Q: What are the target and the starting design?

A: The target is Cmr5, a CRISPR type III-B protein from a Candidatus Bathyarchaeota archaeon: MSPKKTGENGDKIPVSKSLLNGFFQLILERRLSEAERSLEEIETKIRAEGLNEFNRGFIRALKGILLMHRSNDQYVFLSSLNPNNIDALRKYYQEFTRDAGNMLHGDYDRGYFLAMAKYIYFMLKHAESSRKMGYHLY

The starting binder is an antibody Fv, numbered sequentially along each chain: VH: EVKLVESGGGLVAPGGSLKLSCAASGFTVSSSWMSWVRQTPEKRLEWVAYIENVEGEEYYPDTVKGRFTISRDNAKNTLYLQMSSLKSEDTAIYYCIRGAGTPDYWGQGTTLTVSS VL: DVLMTQTPLSLPVSLGDQASISCRSSQTLLTFFGYDSLEWYLQKPGQSPKLLIYRASNRFSGVPDRFSGSGSGTDFTLKISRVEAEDLGVYYCFQGLDDPPTFGGGTKLEIK

Modelled complex:
Amino acid sequence: MSPKKTGENGDKIPVSKSLLNGFFQLILERRLSEAERSLEEIETKIRAEGLNEFNRGFIRALKGILLMHRSNDQYVFLSSLNPNNIDALRKYYQEFTRDAGNMLHGDYDRGYFLAMAKYIYFMLKHAESSRKMGYHLY
Amino acid sequence: EVKLVESGGGLVAPGGSLKLSCAASGFTVSSSWMSWVRQTPEKRLEWVAYIENVEGEEYYPDTVKGRFTISRDNAKNTLYLQMSSLKSEDTAIYYCIRGAGTPDYWGQGTTLTVSS
Amino acid sequence: DVLMTQTPLSLPVSLGDQASISCRSSQTLLTFFGYDSLEWYLQKPGQSPKLLIYRASNRFSGVPDRFSGSGSGTDFTLKISRVEAEDLGVYYCFQGLDDPPTFGGGTKLEIK
Repeated sequence: MSPKKTGENGDKIPVSKSLLNGFFQLILERRLSEAERSLEEIETKIRAEGLNEFNRGFIRALKGILLMHRSNDQYVFLSSLNPNNIDALRKYYQEFTRDAGNMLHGDYDRGYFLAMAKYIYFMLKHAESSRKMGYHLY
Repeated sequence: EVKLVESGGGLVAPGGSLKLSCAASGFTVSSSWMSWVRQTPEKRLEWVAYIENVEGEEYYPDTVKGRFTISRDNAKNTLYLQMSSLKSEDTAIYYCIRGAGTPDYWGQGTTLTVSS
Repeated sequence: DVLMTQTPLSLPVSLGDQASISCRSSQTLLTFFGYDSLEWYLQKPGQSPKLLIYRASNRFSGVPDRFSGSGSGTDFTLKISRVEAEDLGVYYCFQGLDDPPTFGGGTKLEIK
């Protein structure tokens, strides 16, 4: 494991965009048993490349997303995300992305914020697609 | 040792175009939020663009939207600002900056003068 | 846009004085994470701005402890306990919470 160099090597999660977005899609569709199996695959791929604090934080956030959908109130912020409020999703995306790129945070926190930013981005793009299709029906 | 070096400034006629460059070292440009901020002759600081590190989304204020484009070249570890339809009010020192929510490192600046 | 209002515009001091600079925002700068997204910069003559204080009250690396930031929500203060010659220049407050990111108009700290 290389020495830690904040921001120098590019923070890398060895999981394809399609696998990650597949997990998020299952969450949005509330197919939670399939999402759990998808998360296990994601975690296995990350562990195969070796854990560091950055990808430990990333995994933690994904687990929190799944847990919030299986239970109530444990992650109050996550439950406040409204997929139909595009303006709020943009502000959340900005705040998580800002903190994921903030070198004043430790790697665990930056990894956590990155996963949250990617989840919110997925929700944002899904909401934007649905809005455009709705407008076209008028 | 984070270092940001801007270049490409100069004198341009109104309506002209110019591309600024920012060479970065000590970190990876694609892993960070990168911004351009300008300082007018009146010493006012104005944000003009940023590109974020999660999905590569670009953001611009209305004053430059449609005229300025931020971009990066990961192989060269370099940030760019392509400017077109330049106006006299674009005259400023342009700084390359790491960060948008908490800018932590600024380059030395490169000067653009828009004058007939 | 979030308006950032700094006072005073010019602050003449003698070396060794305490100095106090105010910044008010037109909207709250409290983030979802419970910290205030407010930064302070110093631009010395002929230099680019340099970060002093982040998140309202945290000193950046290498910043002397005579600098302190305080405030929350919409009202923020930068204090210098004993002004030194190297502290002279223009101070800017900044918010990056709401797009577009915006700066205050600046406060020039100068010798009487």

All structures and outcomes here are computed predictions, untested by experiment.

Q: How does it sit?

A: Both chains meet the target helix spanning Lys91 to Gly101. Heavy-chain CDR-H2 also reaches target Lys17, Lys118 and Tyr121, while both chains touch Leu104 in the target loop following that helix.

Q: Heavy-chain Trp33, in CDR-H1, lies against target Thr97 and Arg98. What does p.Trp33Tyr do?

A: It is disfavored by the calculation. The model cannot place the tyrosine reliably, so contacts offer no explanation.

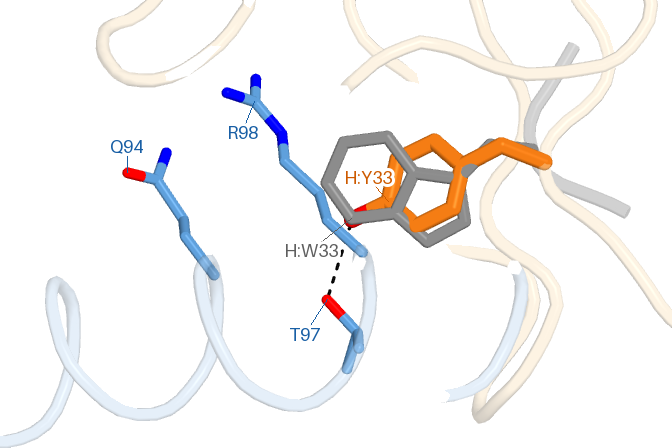
Heavy-chain p.Trp33Tyr, with the old side chain gray, the new one orange, and target Gln94, Thr97 and Arg98 blue. In every panel, a dashed line is a polar contact in that particular model; the description keeps to bonds found in a majority of the models.

Q: And p.Trp33Val, replacing the same tryptophan?

A: This design is more likely to bind, by the model, and becomes the working design. Valine touches target Gly101, and heavy-chain Tyr50 gains packing and a hydrogen bond with target Arg98. Removing the ring may let neighbors settle closer.

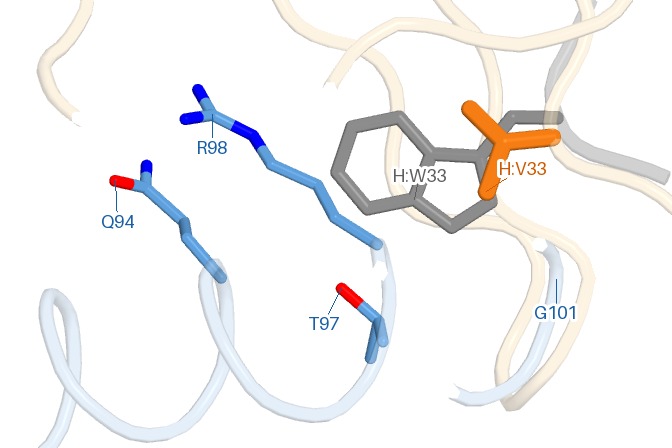
Heavy-chain p.Trp33Val beside target Gln94, Thr97, Arg98 and Gly101.

Q: Heavy-chain Thr28 grazes target Glu8. How does p.Thr28Ile fare?

A: The calculation sees little difference, so threonine stays. Isoleucine rests against target Gly7 and Glu8, but this polar edge probably offers little reward for a hydrophobic group.

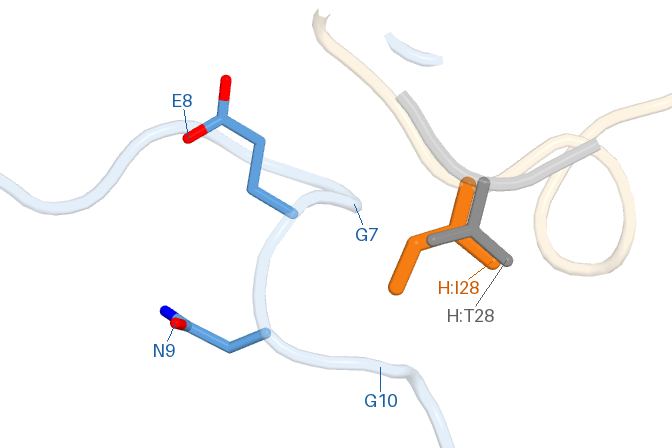
Heavy-chain p.Thr28Ile beside target Gly7, Glu8, Asn9 and Gly10.

Q: What about heavy-chain p.Ser32Phe, where serine brushes target Gly101 and Met103?

A: The model finds it less likely to bind, and it is dropped. The ring packs against both residues, but heavy-chain Tyr50 and Tyr59 lose packing on target Arg98 and Gln94. Its bulk may displace them.

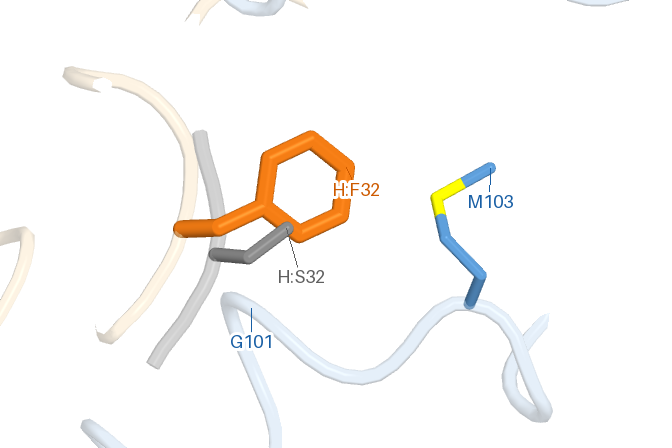
Heavy-chain p.Ser32Phe beside target Gly101 and Met103.

Q: In CDR-H2, heavy-chain Glu52 hydrogen-bonds to target Tyr93 and packs against it and Thr97. What follows from p.Glu52Asp?

A: The calculation favors it, and it is carried forward. Aspartate keeps the hydrogen bond and the Thr97 contact, while heavy-chain Glu57 now meets target Tyr93. Some contacts elsewhere go, but the shorter acid may seat the loop more snugly.

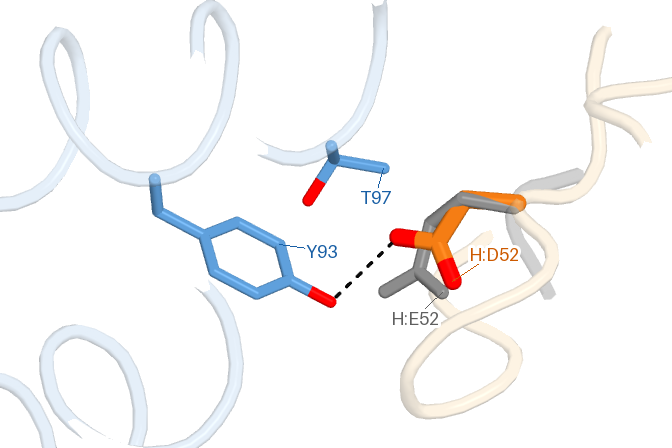
Heavy-chain p.Glu52Asp beside target Tyr93 and Thr97.

Q: Heavy-chain Gly101, in CDR-H3, only skims target Arg98. What happens with p.Gly101Ser?

A: It is strongly disfavored by the calculation, so glycine stays. Serine packs on that arginine and hydrogen-bonds to its backbone, but heavy-chain Ser31 loses its bond to target Asp11. The loop may need glycine's small size or backbone freedom.

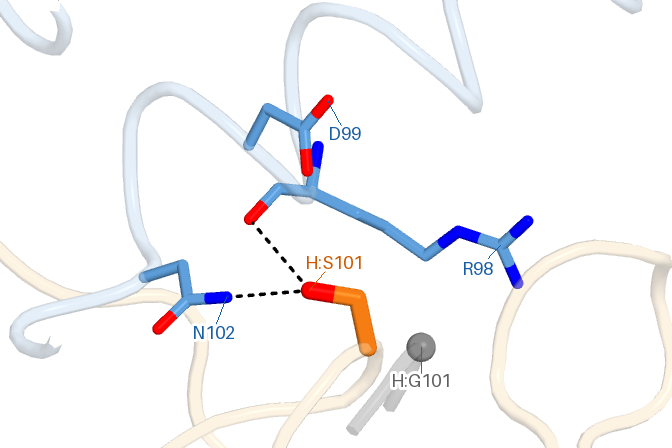
Heavy-chain p.Gly101Ser beside target Arg98, Asp99 and Asn102.

Q: How about p.Ser32Asp, at the heavy-chain serine lightly touching target Gly101 and Met103?

A: Binding is much less likely, by the model, and serine remains. Aspartate contacts target Gly101, while the bond from heavy-chain Ser31 to target Asp11 disappears. With the phenylalanine result, this suggests a spot suited to something small and uncharged.

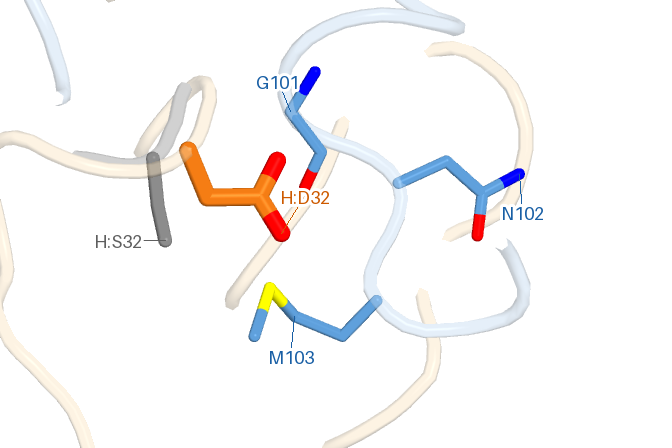
Heavy-chain p.Ser32Asp beside target Gly101, Asn102 and Met103.

Q: Heavy-chain Asn53 makes glancing contact with target Thr97, Ala100, Gly101 and Leu114. What does p.Asn53Gln bring?

A: A design favored by the calculation, which becomes the working design. Glutamine hydrogen-bonds to the backbone of target Thr97, plausibly thanks to its longer reach. Heavy-chain Ser32 also bonds to the backbone of target Gly101, and heavy-chain Val33 meets target Arg98.

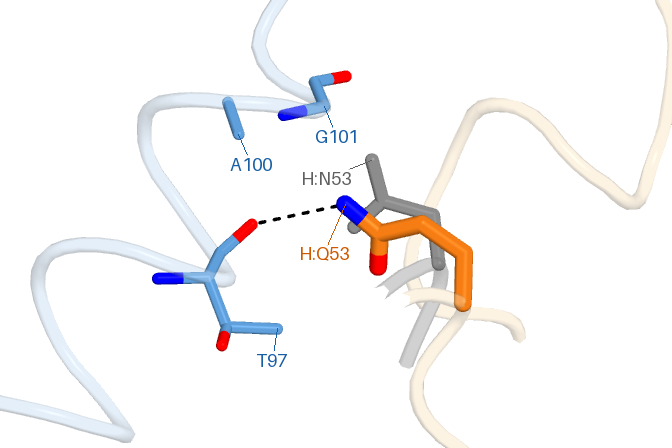
Heavy-chain p.Asn53Gln beside target Thr97, Ala100 and Gly101.

Q: And p.Gly101Gln, at the heavy-chain glycine skimming target Arg98?

A: The model makes this far less likely to bind, so it is set aside. Glutamine packs on the arginine, but heavy-chain Ser32 loses its new bond and light-chain Arg55 loses a salt bridge to target Asp99. As with serine, a side chain here seems to disturb the surrounding fit.

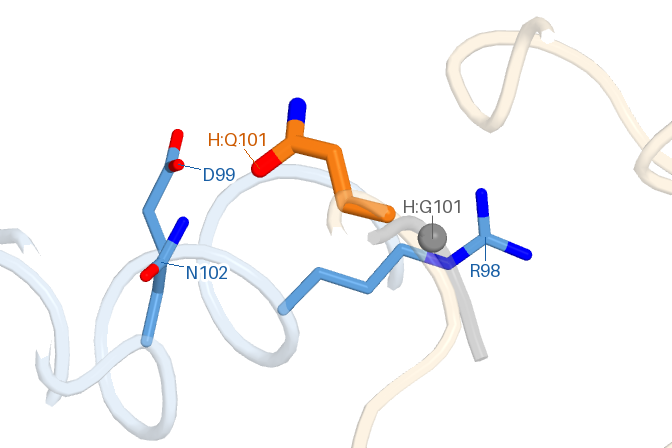
Heavy-chain p.Gly101Gln beside target Arg98, Asp99 and Asn102.

Q: What about heavy-chain p.Thr28Ser together with light-chain p.Thr31Ser and p.Phe32Gly? Thr28 rests on target Glu8; in CDR-L1, Thr31 grazes target Glu95, and Phe32 packs against target Tyr92 and Glu95.

A: The combination is favored by the calculation, and all three are kept. Heavy-chain Ser28 still meets Glu8, while light-chain Ser31 and Gly32 just brush Glu95. Light-chain Phe33 gains target Tyr92, perhaps using the vacated space, but no single change can be credited.

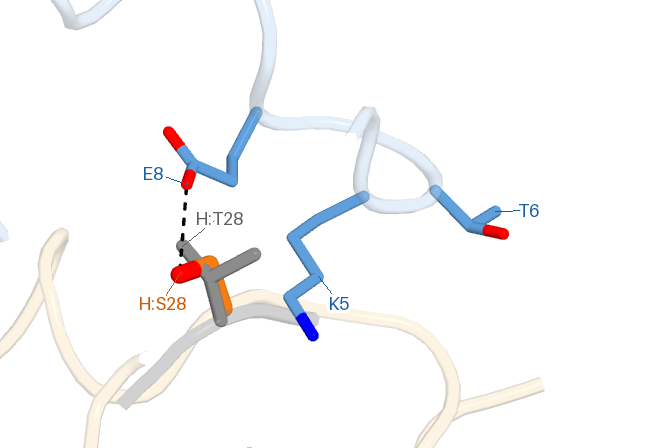
Heavy-chain p.Thr28Ser beside target Lys5, Thr6 and Glu8.

Q: Heavy-chain Val54 nestles among target Tyr93, Thr97, Leu114 and Ala117. How does p.Val54Ile do?

A: It is less likely to bind, by the model, so valine stays. Isoleucine trades Tyr93 and Ala117 for target Lys118, and heavy-chain Glu55 loses its Tyr93 contacts and its salt bridge to Lys118. The pocket appears too tight for another carbon.

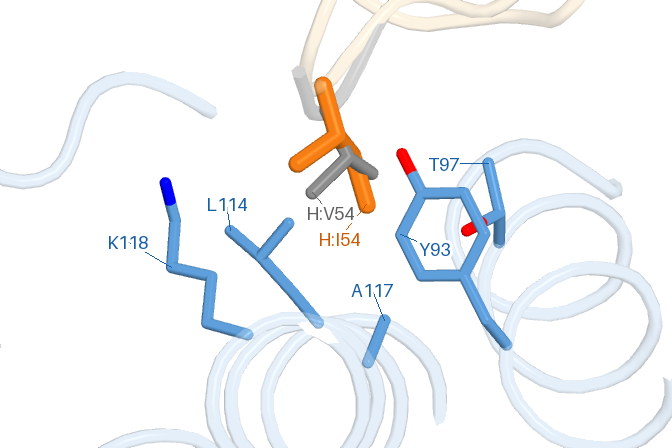
Heavy-chain p.Val54Ile beside target Tyr93, Thr97, Leu114, Ala117 and Lys118.

Q: Heavy-chain Phe27 has no consistent contact with the target. What comes of p.Phe27Tyr?

A: The calculation is essentially indifferent, and phenylalanine stays. Tyrosine only grazes target Thr6. Light-chain Phe33 gains target Phe77 while heavy-chain Ser32 loses its bond to target Gly101, effects that may cancel.

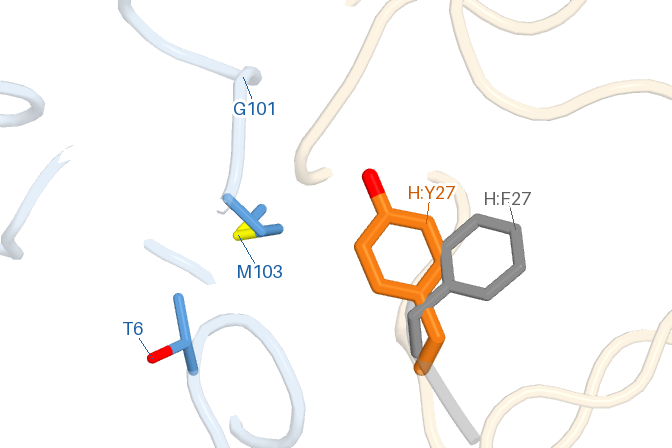
Heavy-chain p.Phe27Tyr beside target Thr6, Gly101 and Met103.

Q: Light-chain Phe33 lies against target Tyr92, Glu95 and Phe96. What about p.Phe33Ile?

A: It is about as likely to bind, by the model, and is not adopted. Isoleucine packs against target Phe77, Tyr92 and Phe96, with a backbone hydrogen bond to Glu95. This aromatic patch apparently accepts either hydrophobic shape.

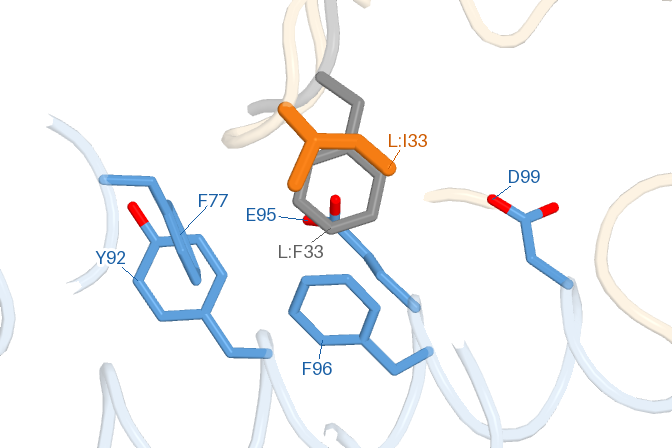
Light-chain p.Phe33Ile beside target Phe77, Tyr92, Glu95, Phe96 and Asp99.

Q: What happens with light-chain p.Tyr54Ser, p.Gly96Leu and p.Leu97Val together? Framework Tyr54 covers target Leu104; in CDR-L3, Gly96 and Leu97 make backbone hydrogen bonds with target Arg98 and Lys91, respectively.

A: The calculation strongly disfavors the set, and it is discarded. Ser54 hardly reaches Leu104, and Val97 has no lasting contact. Leu96 keeps the bond and packs on target Arg98, but light-chain Asp99 loses its salt bridge to that arginine. Lost packing and crowding may both contribute; the changes cannot be separated.

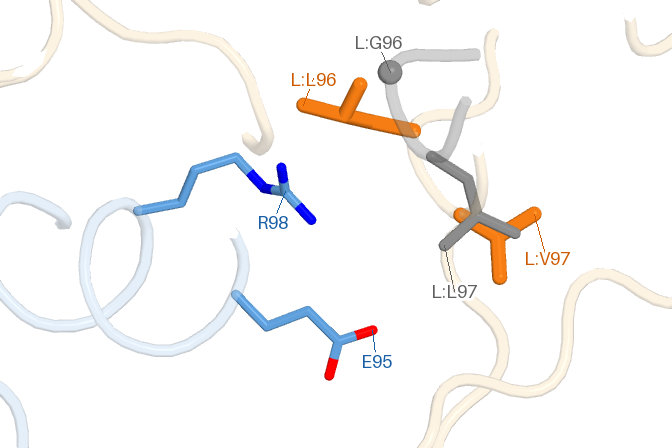
Light-chain p.Gly96Leu and p.Leu97Val beside target Glu95 and Arg98.

Q: Which design comes out best?

A: The one carrying heavy-chain p.Thr28Ser, p.Trp33Val, p.Glu52Asp and p.Asn53Gln, with light-chain p.Thr31Ser and p.Phe32Gly. By the model, it is far more likely to bind than the start, with a confidently predicted interface: VH: EVKLVESGGGLVAPGGSLKLSCAASGFSVSSSVMSWVRQTPEKRLEWVAYIDQVEGEEYYPDTVKGRFTISRDNAKNTLYLQMSSLKSEDTAIYYCIRGAGTPDYWGQGTTLTVSS VL: DVLMTQTPLSLPVSLGDQASISCRSSQTLLSGFGYDSLEWYLQKPGQSPKLLIYRASNRFSGVPDRFSGSGSGTDFTLKISRVEAEDLGVYYCFQGLDDPPTFGGGTKLEIK

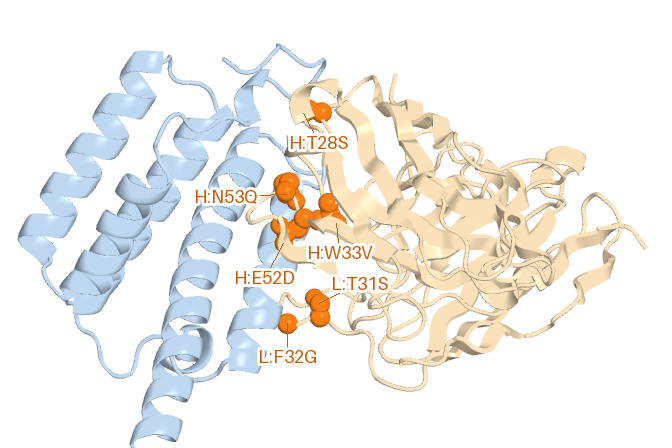
The final complex, with the target pale blue, the binder pale orange and side chains differing from the start as orange spheres.

Q: What does this target want from a binder?

A: The predictions favor a close fit along the target's Lys91 to Gly101 helix. In the heavy chain, that means compact valines at 33 and 54, small neutral Ser32, a short acid at 52 for target Tyr93, Gln53 reaching the target backbone, and glycine at 101.

The favored design also pairs charges: heavy-chain Glu55 with target Lys17 and Lys118, and light-chain Asp98, Asp99 and Arg55 with target Lys91, Arg98 and Asp99, respectively. A hydrophobic residue at light-chain 33 covers target Tyr92 and Phe96, while light-chain Tyr54 and Phe60 cover target Leu104.

The predictions argue against tyrosine at heavy-chain 33, enlarging heavy-chain 32, 54 or 101, and the combined change at light-chain 54, 96 and 97. A new contact tends not to help when it costs neighboring residues theirs.